The surface this binder covered on Echinococcus deoxynucleoside kinase was an exposed β-strand edge with helices on either side. The binder, a miniprotein of 80 residues, laid its own strand along that edge and set a helix against each flank.

Target sequence: MNRTFRVAVEGNIGCGKSTFLNYFKELSPNIQVSPETIELWTDVNGFKLFEAYYADPNRWSATFQSQVMVTAFKRQAEIQTAPVQLFERSINGCRHCFVEVLLRNNRISEEDVKVYDKFYEWGMSMPIFQLDLIVYLRCSPEICAERIRKRDRRGESAISMSPRERK

Starting binder: MDERLESIKRFARRRGAMVLEITPDGGLRLAVPPSRSSARRFYDAARYLLEALAALFGEDSEAVRELRRAIREIYERVRR

Predicted starting complex, target first:
Amino acid sequence: MNRTFRVAVEGNIGCGKSTFLNYFKELSPNIQVSPETIELWTDVNGFKLFEAYYADPNRWSATFQSQVMVTAFKRQAEIQTAPVQLFERSINGCRHCFVEVLLRNNRISEEDVKVYDKFYEWGMSMPIFQLDLIVYLRCSPEICAERIRKRDRRGESAISMSPRERK
Amino acid sequence: MDERLESIKRFARRRGAMVLEITPDGGLRLAVPPSRSSARRFYDAARYLLEALAALFGEDSEAVRELRRAIREIYERVRR
Repeated sequence: MNRTFRVAVEGNIGCGKSTFLNYFKELSPNIQVSPETIELWTDVNGFKLFEAYYADPNRWSATFQSQVMVTAFKRQAEIQTAPVQLFERSINGCRHCFVEVLLRNNRISEEDVKVYDKFYEWGMSMPIFQLDLIVYLRCSPEICAERIRKRDRRGESAISMSPRERK
Repeated sequence: MDERLESIKRFARRRGAMVLEITPDGGLRLAVPPSRSSARRFYDAARYLLEALAALFGEDSEAVRELRRAIREIYERVRR
């Protein structure tokens, strides 16, 4: 069966992930890029979820992380249009890069994580959510922006590419 | 000491996924090689990734050179 080759791009906050992915969007018809739509978990039907989470993490961490996870499910379930799919962040990154750190730092309860994990395990049990490759970025936003400027002779796309300003 | 990367590597080894690290200086490293069962799929897909990385980092960049080496290593594993 010719299932797509599924790639997730991960990294720390401010690592240049969005900048890296934007480069691929129009670069090759053989790579389908599925960026994270930050609006889906920063504003939920008018509720400013990210602001609520930032102001009171203990109250909102589980809600916020659950919404982030749901949007990751949606991205990884997108209809295949190319032999390679490149996803911004993955379900496993949500659990092991964010929720785990919150748990260790007592910013999300064990009870909430138990429920969160029911959904996470469901996702990881399904073949359509399997990954073939994880690209982990440790490259700084400045280095990523510089790479884009060198590629783009016109320079216009590089100027607005401070990853911090887009996140 | 990057705990998130180490967690990703443990997950990938358990699930048979491959991990490519883009280092702080812009290099590329094969942090977790593919399982034997997934190596063919990676080899088949890697040419598309190479095109993309060459466009991003330049044809002569260390990142592109490292990816070519990783592809060769995987190709040799697939042929065995």

All structures and outcomes here were computed, with none measured at the bench. Each variant was compared with its parent, the best design up to that point.

## Variant 1: positions 2 and 57

Changing aspartate 2 to histidine and phenylalanine 57 to tyrosine left predicted binding about the same. The binder's Asp2 had hydrogen-bonded to target Tyr136 and formed a salt bridge with Arg138, which histidine only grazed. In the second helix, Tyr57 gave up packing against target Phe20 and Arg147. Neither set of contacts seemed essential.

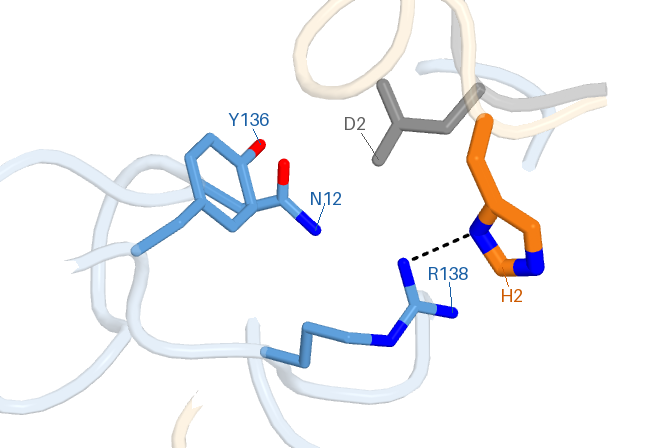
Aspartate 2 to histidine near target Asn12, Tyr136 and Arg138, with the old side chain gray, the new one orange and target residues blue. Only one of the repeated predictions is pictured each time, with dashes for its possible hydrogen bonds; the text goes by what most predictions agree on, which may be fewer bonds.

## Variant 2: position 21

The glutamate 21 to serine change was neutral for predicted affinity. This strand residue lost its salt bridge to target Arg138 but still packed against it, suggesting that the charge pair contributed little.

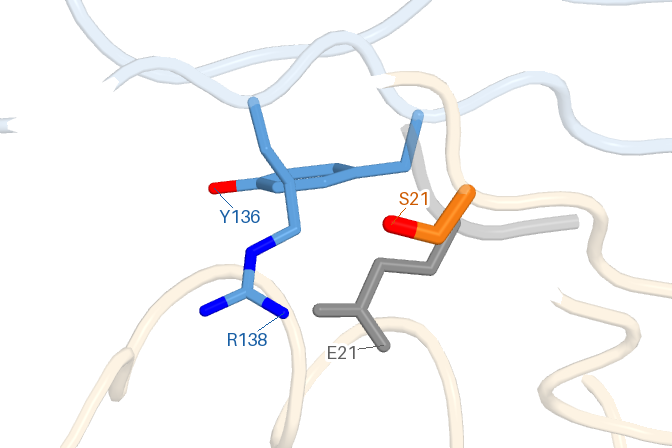
Glutamate 21 to serine, with target Tyr136 and Arg138.

## Variant 3: positions 5 and 42

Carrying leucine 5 to isoleucine and phenylalanine 42 to tryptophan, the binder was predicted to bind more weakly than its parent. Ile5 still met target Tyr136, and Trp42 still met target Phe5 and Leu133. The binder's Asp2 stopped packing on Tyr136, but the contacts offered no clear explanation.

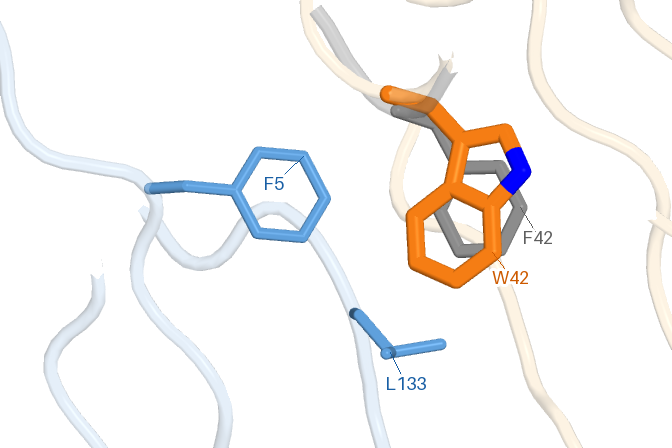
Phenylalanine 42 to tryptophan beside target Phe5 and Leu133.

## Variant 4: positions 20 and 48

With leucine 20 changed to tyrosine and tyrosine 48 to asparagine, modelled binding worsened. The binder's Tyr20 preserved the backbone hydrogen bonds to target Ile134 and Tyr136. At position 48, the ring had covered target Asn30, Pro83 and Val84, whereas asparagine reached only Asn30. Losing that nonpolar packing was a plausible cause, though neither change was tested alone.

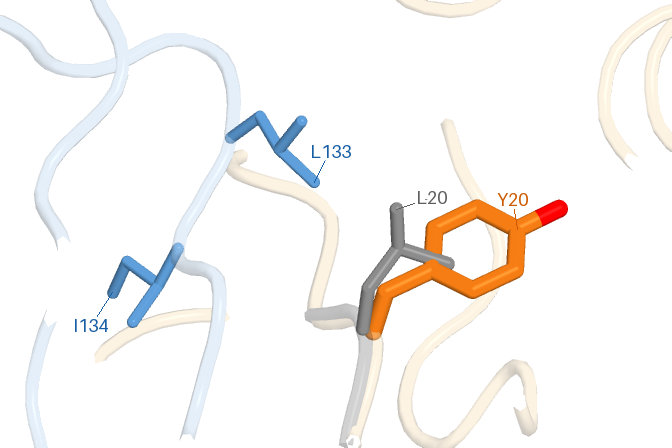
Leucine 20 to tyrosine, with target Leu133 and Ile134.

## Variant 5: position 42

Phenylalanine 42 to tyrosine made little difference to predicted affinity. The ring stayed on target Phe5 and traded Leu133 for Asp132, a more suitable neighbor for a hydroxyl group. The binder's Arg41 lost its salt bridge to Asp132, but also its proximity to the like-charged target Arg3.

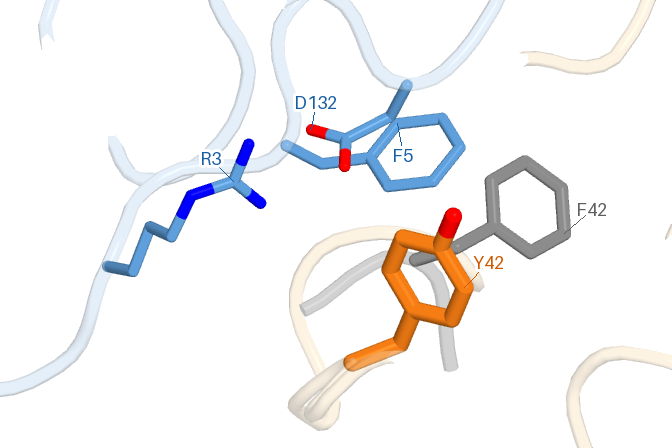
Phenylalanine 42 to tyrosine near target Arg3, Phe5 and Asp132, with the old binder laid onto the new pose.

## Variant 6: positions 11 and 21

Phenylalanine 11 to leucine, paired with glutamate 21 to tyrosine, gave a predicted interaction matching the parent's. In the first helix, Leu11 kept target Asn92 but lost Met124 and Ile134. On the strand, Tyr21 replaced the salt bridge with packing against target Tyr136 and Arg138. The gain may have offset the loss, or both may have been minor.

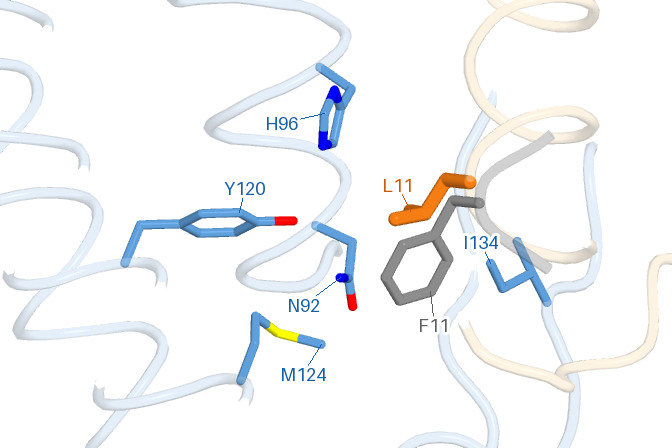
Phenylalanine 11 to leucine among target Asn92, His96, Tyr120, Met124 and Ile134.

## Variant 7: position 38

With serine 38 changed to valine, the binder was predicted to bind better. Serine had made no steady target contact from the second helix, while valine packed against target Asp132. Its branched side chain probably filled unused space, and the backbone of binder Gly26 also gained a hydrogen bond to target Arg147. This variant became the parent.

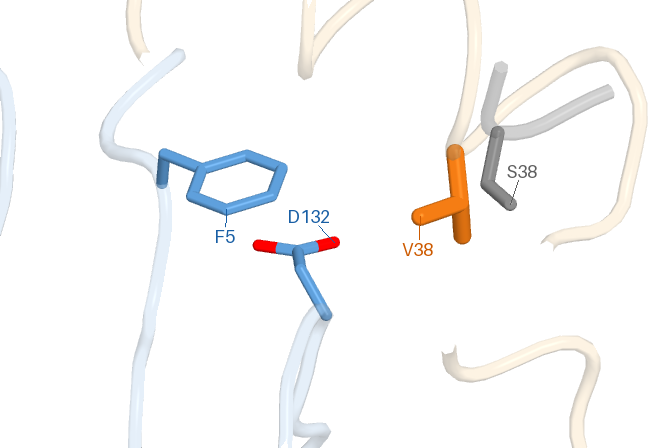
Serine 38 to valine, with target Phe5 and Asp132.

## Variant 8: position 11

The phenylalanine 11 to methionine change was neutral for computed affinity. The flexible side chain kept target Asn92 and exchanged Met124 and Ile134 for His96. Evidently this site did not require an aromatic ring.

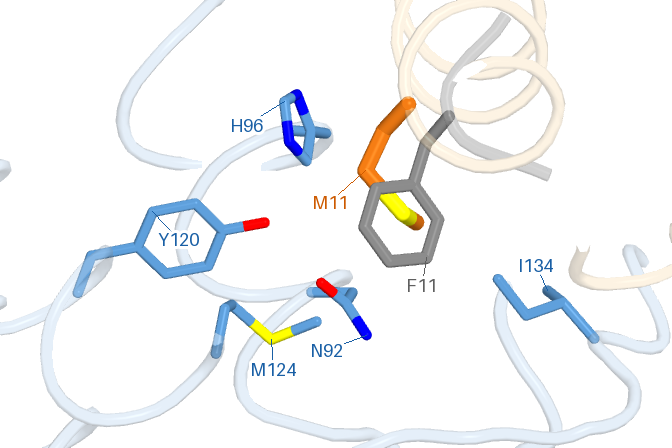
Phenylalanine 11 to methionine among target Asn92, His96, Tyr120, Met124 and Ile134.

## Variant 9: positions 11 and 15

Carrying phenylalanine 11 to glycine and arginine 15 to asparagine, the binder matched its parent in predicted strength. Glycine removed the ring's packing, and Asn15 merely rested on target Met124, where arginine had hydrogen-bonded to that residue's backbone and to Gln130. New hydrogen bonds between binder Ser7 and target His96 may have compensated.

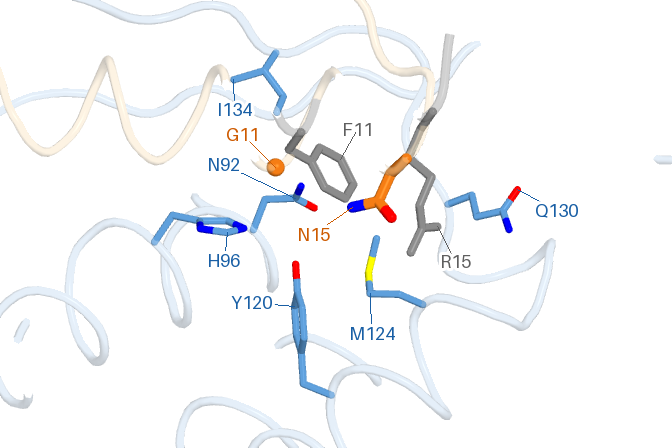
Phenylalanine 11 to glycine and arginine 15 to asparagine, with target Asn92, His96, Tyr120, Met124, Gln130 and Ile134.

## Variant 10: positions 4 and 63

With arginine 4 changed to glutamate and alanine 63 to leucine, predicted binding held level. Despite the reversed charge, Glu4 packed on target Cys97 and Tyr136 just as arginine had. Position 63, in the third helix, made no steady target contact either way.

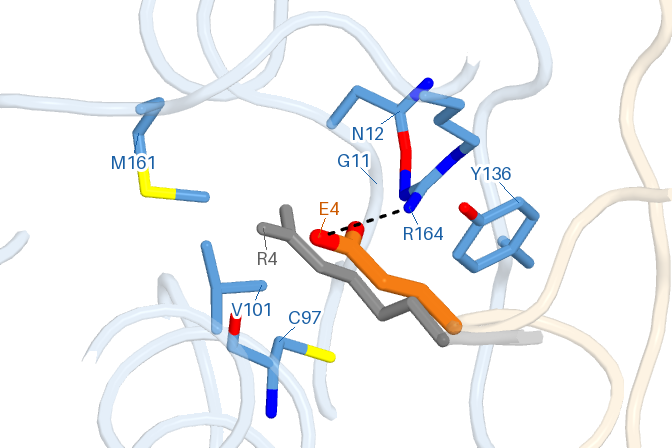
Arginine 4 to glutamate, with target residues including Cys97, Val101 and Tyr136.

## Variant 11: position 49

Leucine 49 to arginine sharply reduced predicted affinity. Leucine had only brushed target Val84 from the second helix. Arginine packed against target Asn30 instead, and the neighboring binder Tyr48 lost its hold on Asn30 and Pro83. A long, charged side chain probably fitted poorly in this largely nonpolar area.

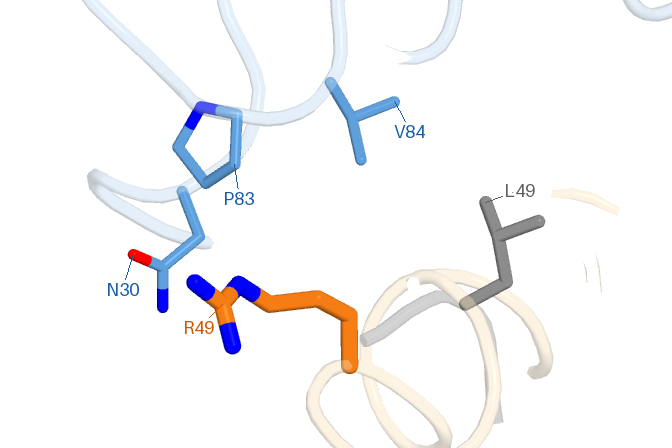
Leucine 49 to arginine near target Asn30, Pro83 and Val84, with the old binder laid onto the new pose.

## Variant 12: positions 49 and 52

Leucine 49 to phenylalanine, together with alanine 52 to leucine, produced a modelled interaction about as strong as the parent's. Phe49 reached target Val7, Phe24 and Leu133, while Leu52 extended its packing from target Phe24 to Phe20 and Tyr23. The patch accommodated larger hydrophobic groups without rewarding them.

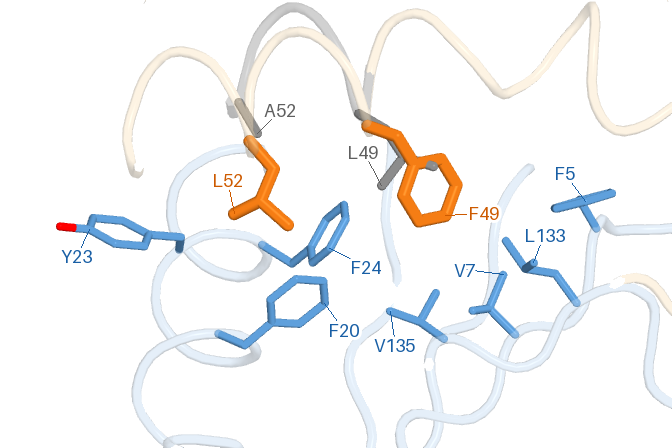
Leucine 49 to phenylalanine and alanine 52 to leucine near target Val7, Phe20, Tyr23, Phe24 and Leu133, with the old binder laid onto the new pose.

## Variant 13: positions 7 and 31

With serine 7 changed to leucine and alanine 31 to valine, predicted binding improved. Serine had scarcely reached target His96, whereas leucine packed on Cys97, and the binder's Phe11 shifted from target Met124 toward His96. Val31, on the second strand, made no steady target contact but might have firmed up the fold. The credit could not be divided, and both changes passed into the new parent.

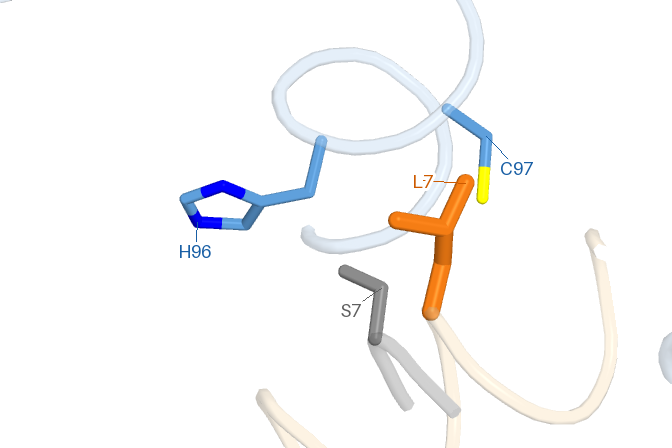
Serine 7 to leucine beside target His96 and Cys97.

## Variant 14: position 4

Arginine 4 to glutamate, now on its own, was neutral for predicted affinity. Arginine had sat near target Arg89, and glutamate sat near target Glu10, trading one like-charge pairing for another. Packing on target Tyr136 persisted, now joined by Cys97.

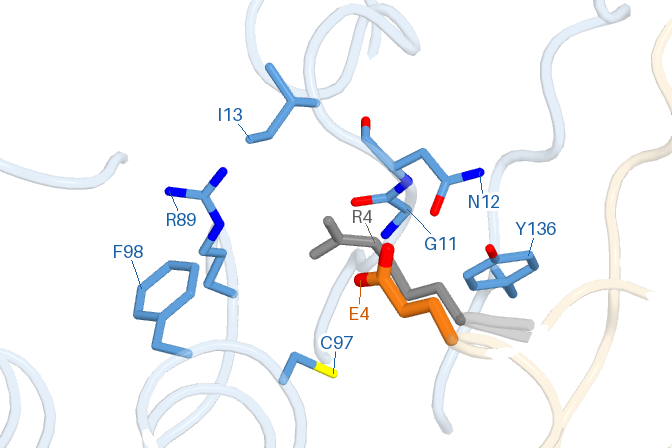
Arginine 4 to glutamate, with target residues including Arg89, Cys97 and Tyr136.

## Variant 15: positions 4 and 53

Carrying arginine 4 to glutamate and leucine 53 to phenylalanine, the binder was expected to bind much as its parent did. Glu4 behaved as before. Phe53 packed on target Phe24 just as leucine had, so either hydrophobic side chain seemed adequate.

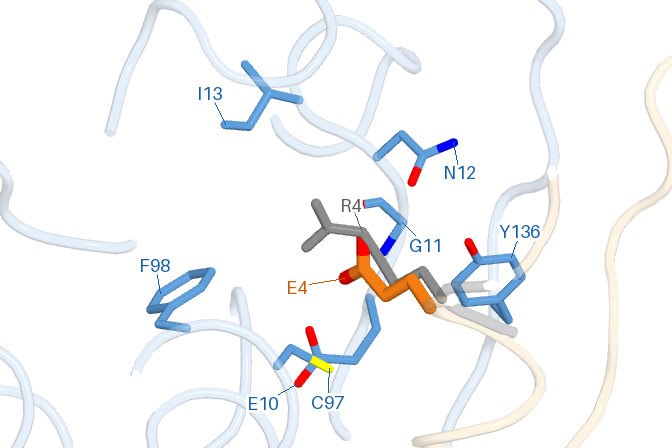
Arginine 4 to glutamate, with target residues including Glu10, Cys97 and Tyr136.

## Variant 16: positions 12 and 49

With alanine 12 changed to valine and leucine 49 to histidine, predicted binding was far worse. Position 12 barely reached target Ile134 with either side chain. His49 packed on target Val84, which leucine had only skimmed. Given the arginine result, a polar group in this nonpolar spot was the likelier culprit, although valine could not be ruled out.

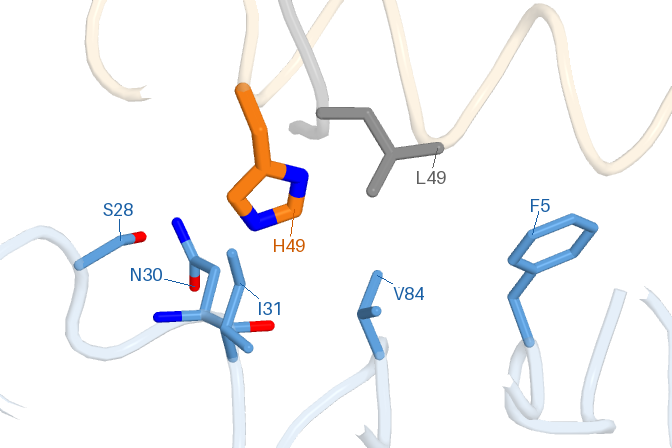
Leucine 49 to histidine near target Phe5, Ser28, Asn30, Ile31 and Val84.

## Variant 17: positions 21 and 41

Glutamate 21 to phenylalanine, combined with arginine 41 to glutamine, lowered predicted affinity. Phe21 packed on target Tyr136 and Arg138, and Gln41 hydrogen-bonded to target Arg3, but the salt bridges to Arg138 and Asp132 both disappeared. Each had been lost separately without penalty, so the cost may have come from losing both or from the new side chains themselves.

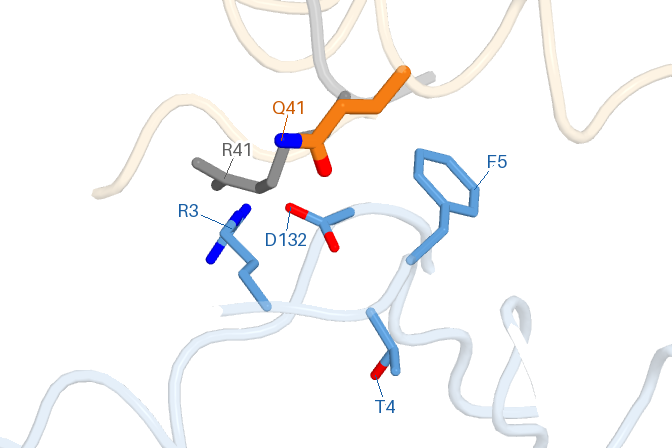
Arginine 41 to glutamine, with target Arg3, Thr4, Phe5 and Asp132.

## What the target wants

The best design was variant 13, which differed from the start by serine 7 to leucine, alanine 31 to valine and serine 38 to valine. Its interface was predicted with confidence.

Final binder: MDERLELIKRFARRRGAMVLEITPDGGLRLVVPPSRSVARRFYDAARYLLEALAALFGEDSEAVRELRRAIREIYERVRR

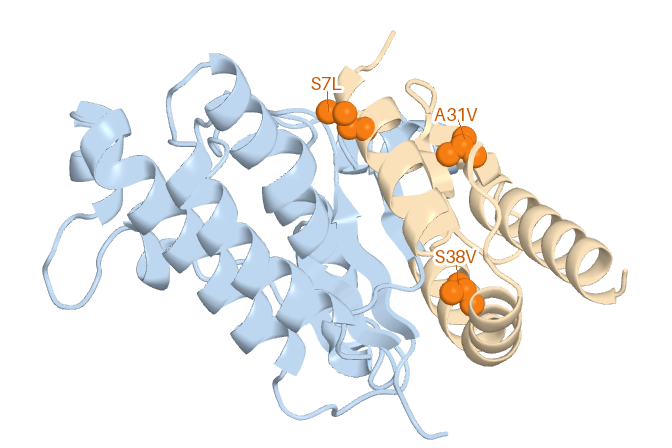
The final complex, with the target pale blue, the binder pale orange and the side chains that differ from the start as orange spheres.

At the center of the modelled interface, the binder's Met18, Leu20 and Ile22 paired through their backbones with the target strand from Asp132 to Arg138. On one side, binder Leu5 and Ile8 covered target Tyr136. On the other, the second helix presented nonpolar side chains to target Phe5, Tyr23 and Phe24.

The predictions favored keeping that framework and replacing poorly engaged serines with hydrophobic residues: valine at binder position 38 and, less certainly, leucine at 7 alongside valine at 31. They also favored leucine or phenylalanine at 49 and, tentatively, an aromatic ring at 48 and phenylalanine or tyrosine at 42. Positions 4, 11 and 21 accepted varied side chains, and extra bulk at 52 or 53 brought no gain.

The clearest predicted hazard was a charged or polar side chain at binder position 49. Tryptophan at 42, tyrosine at 20, asparagine at 48 and the joint removal of the charges at 21 and 41 also warranted caution, though each came from a variant with paired changes.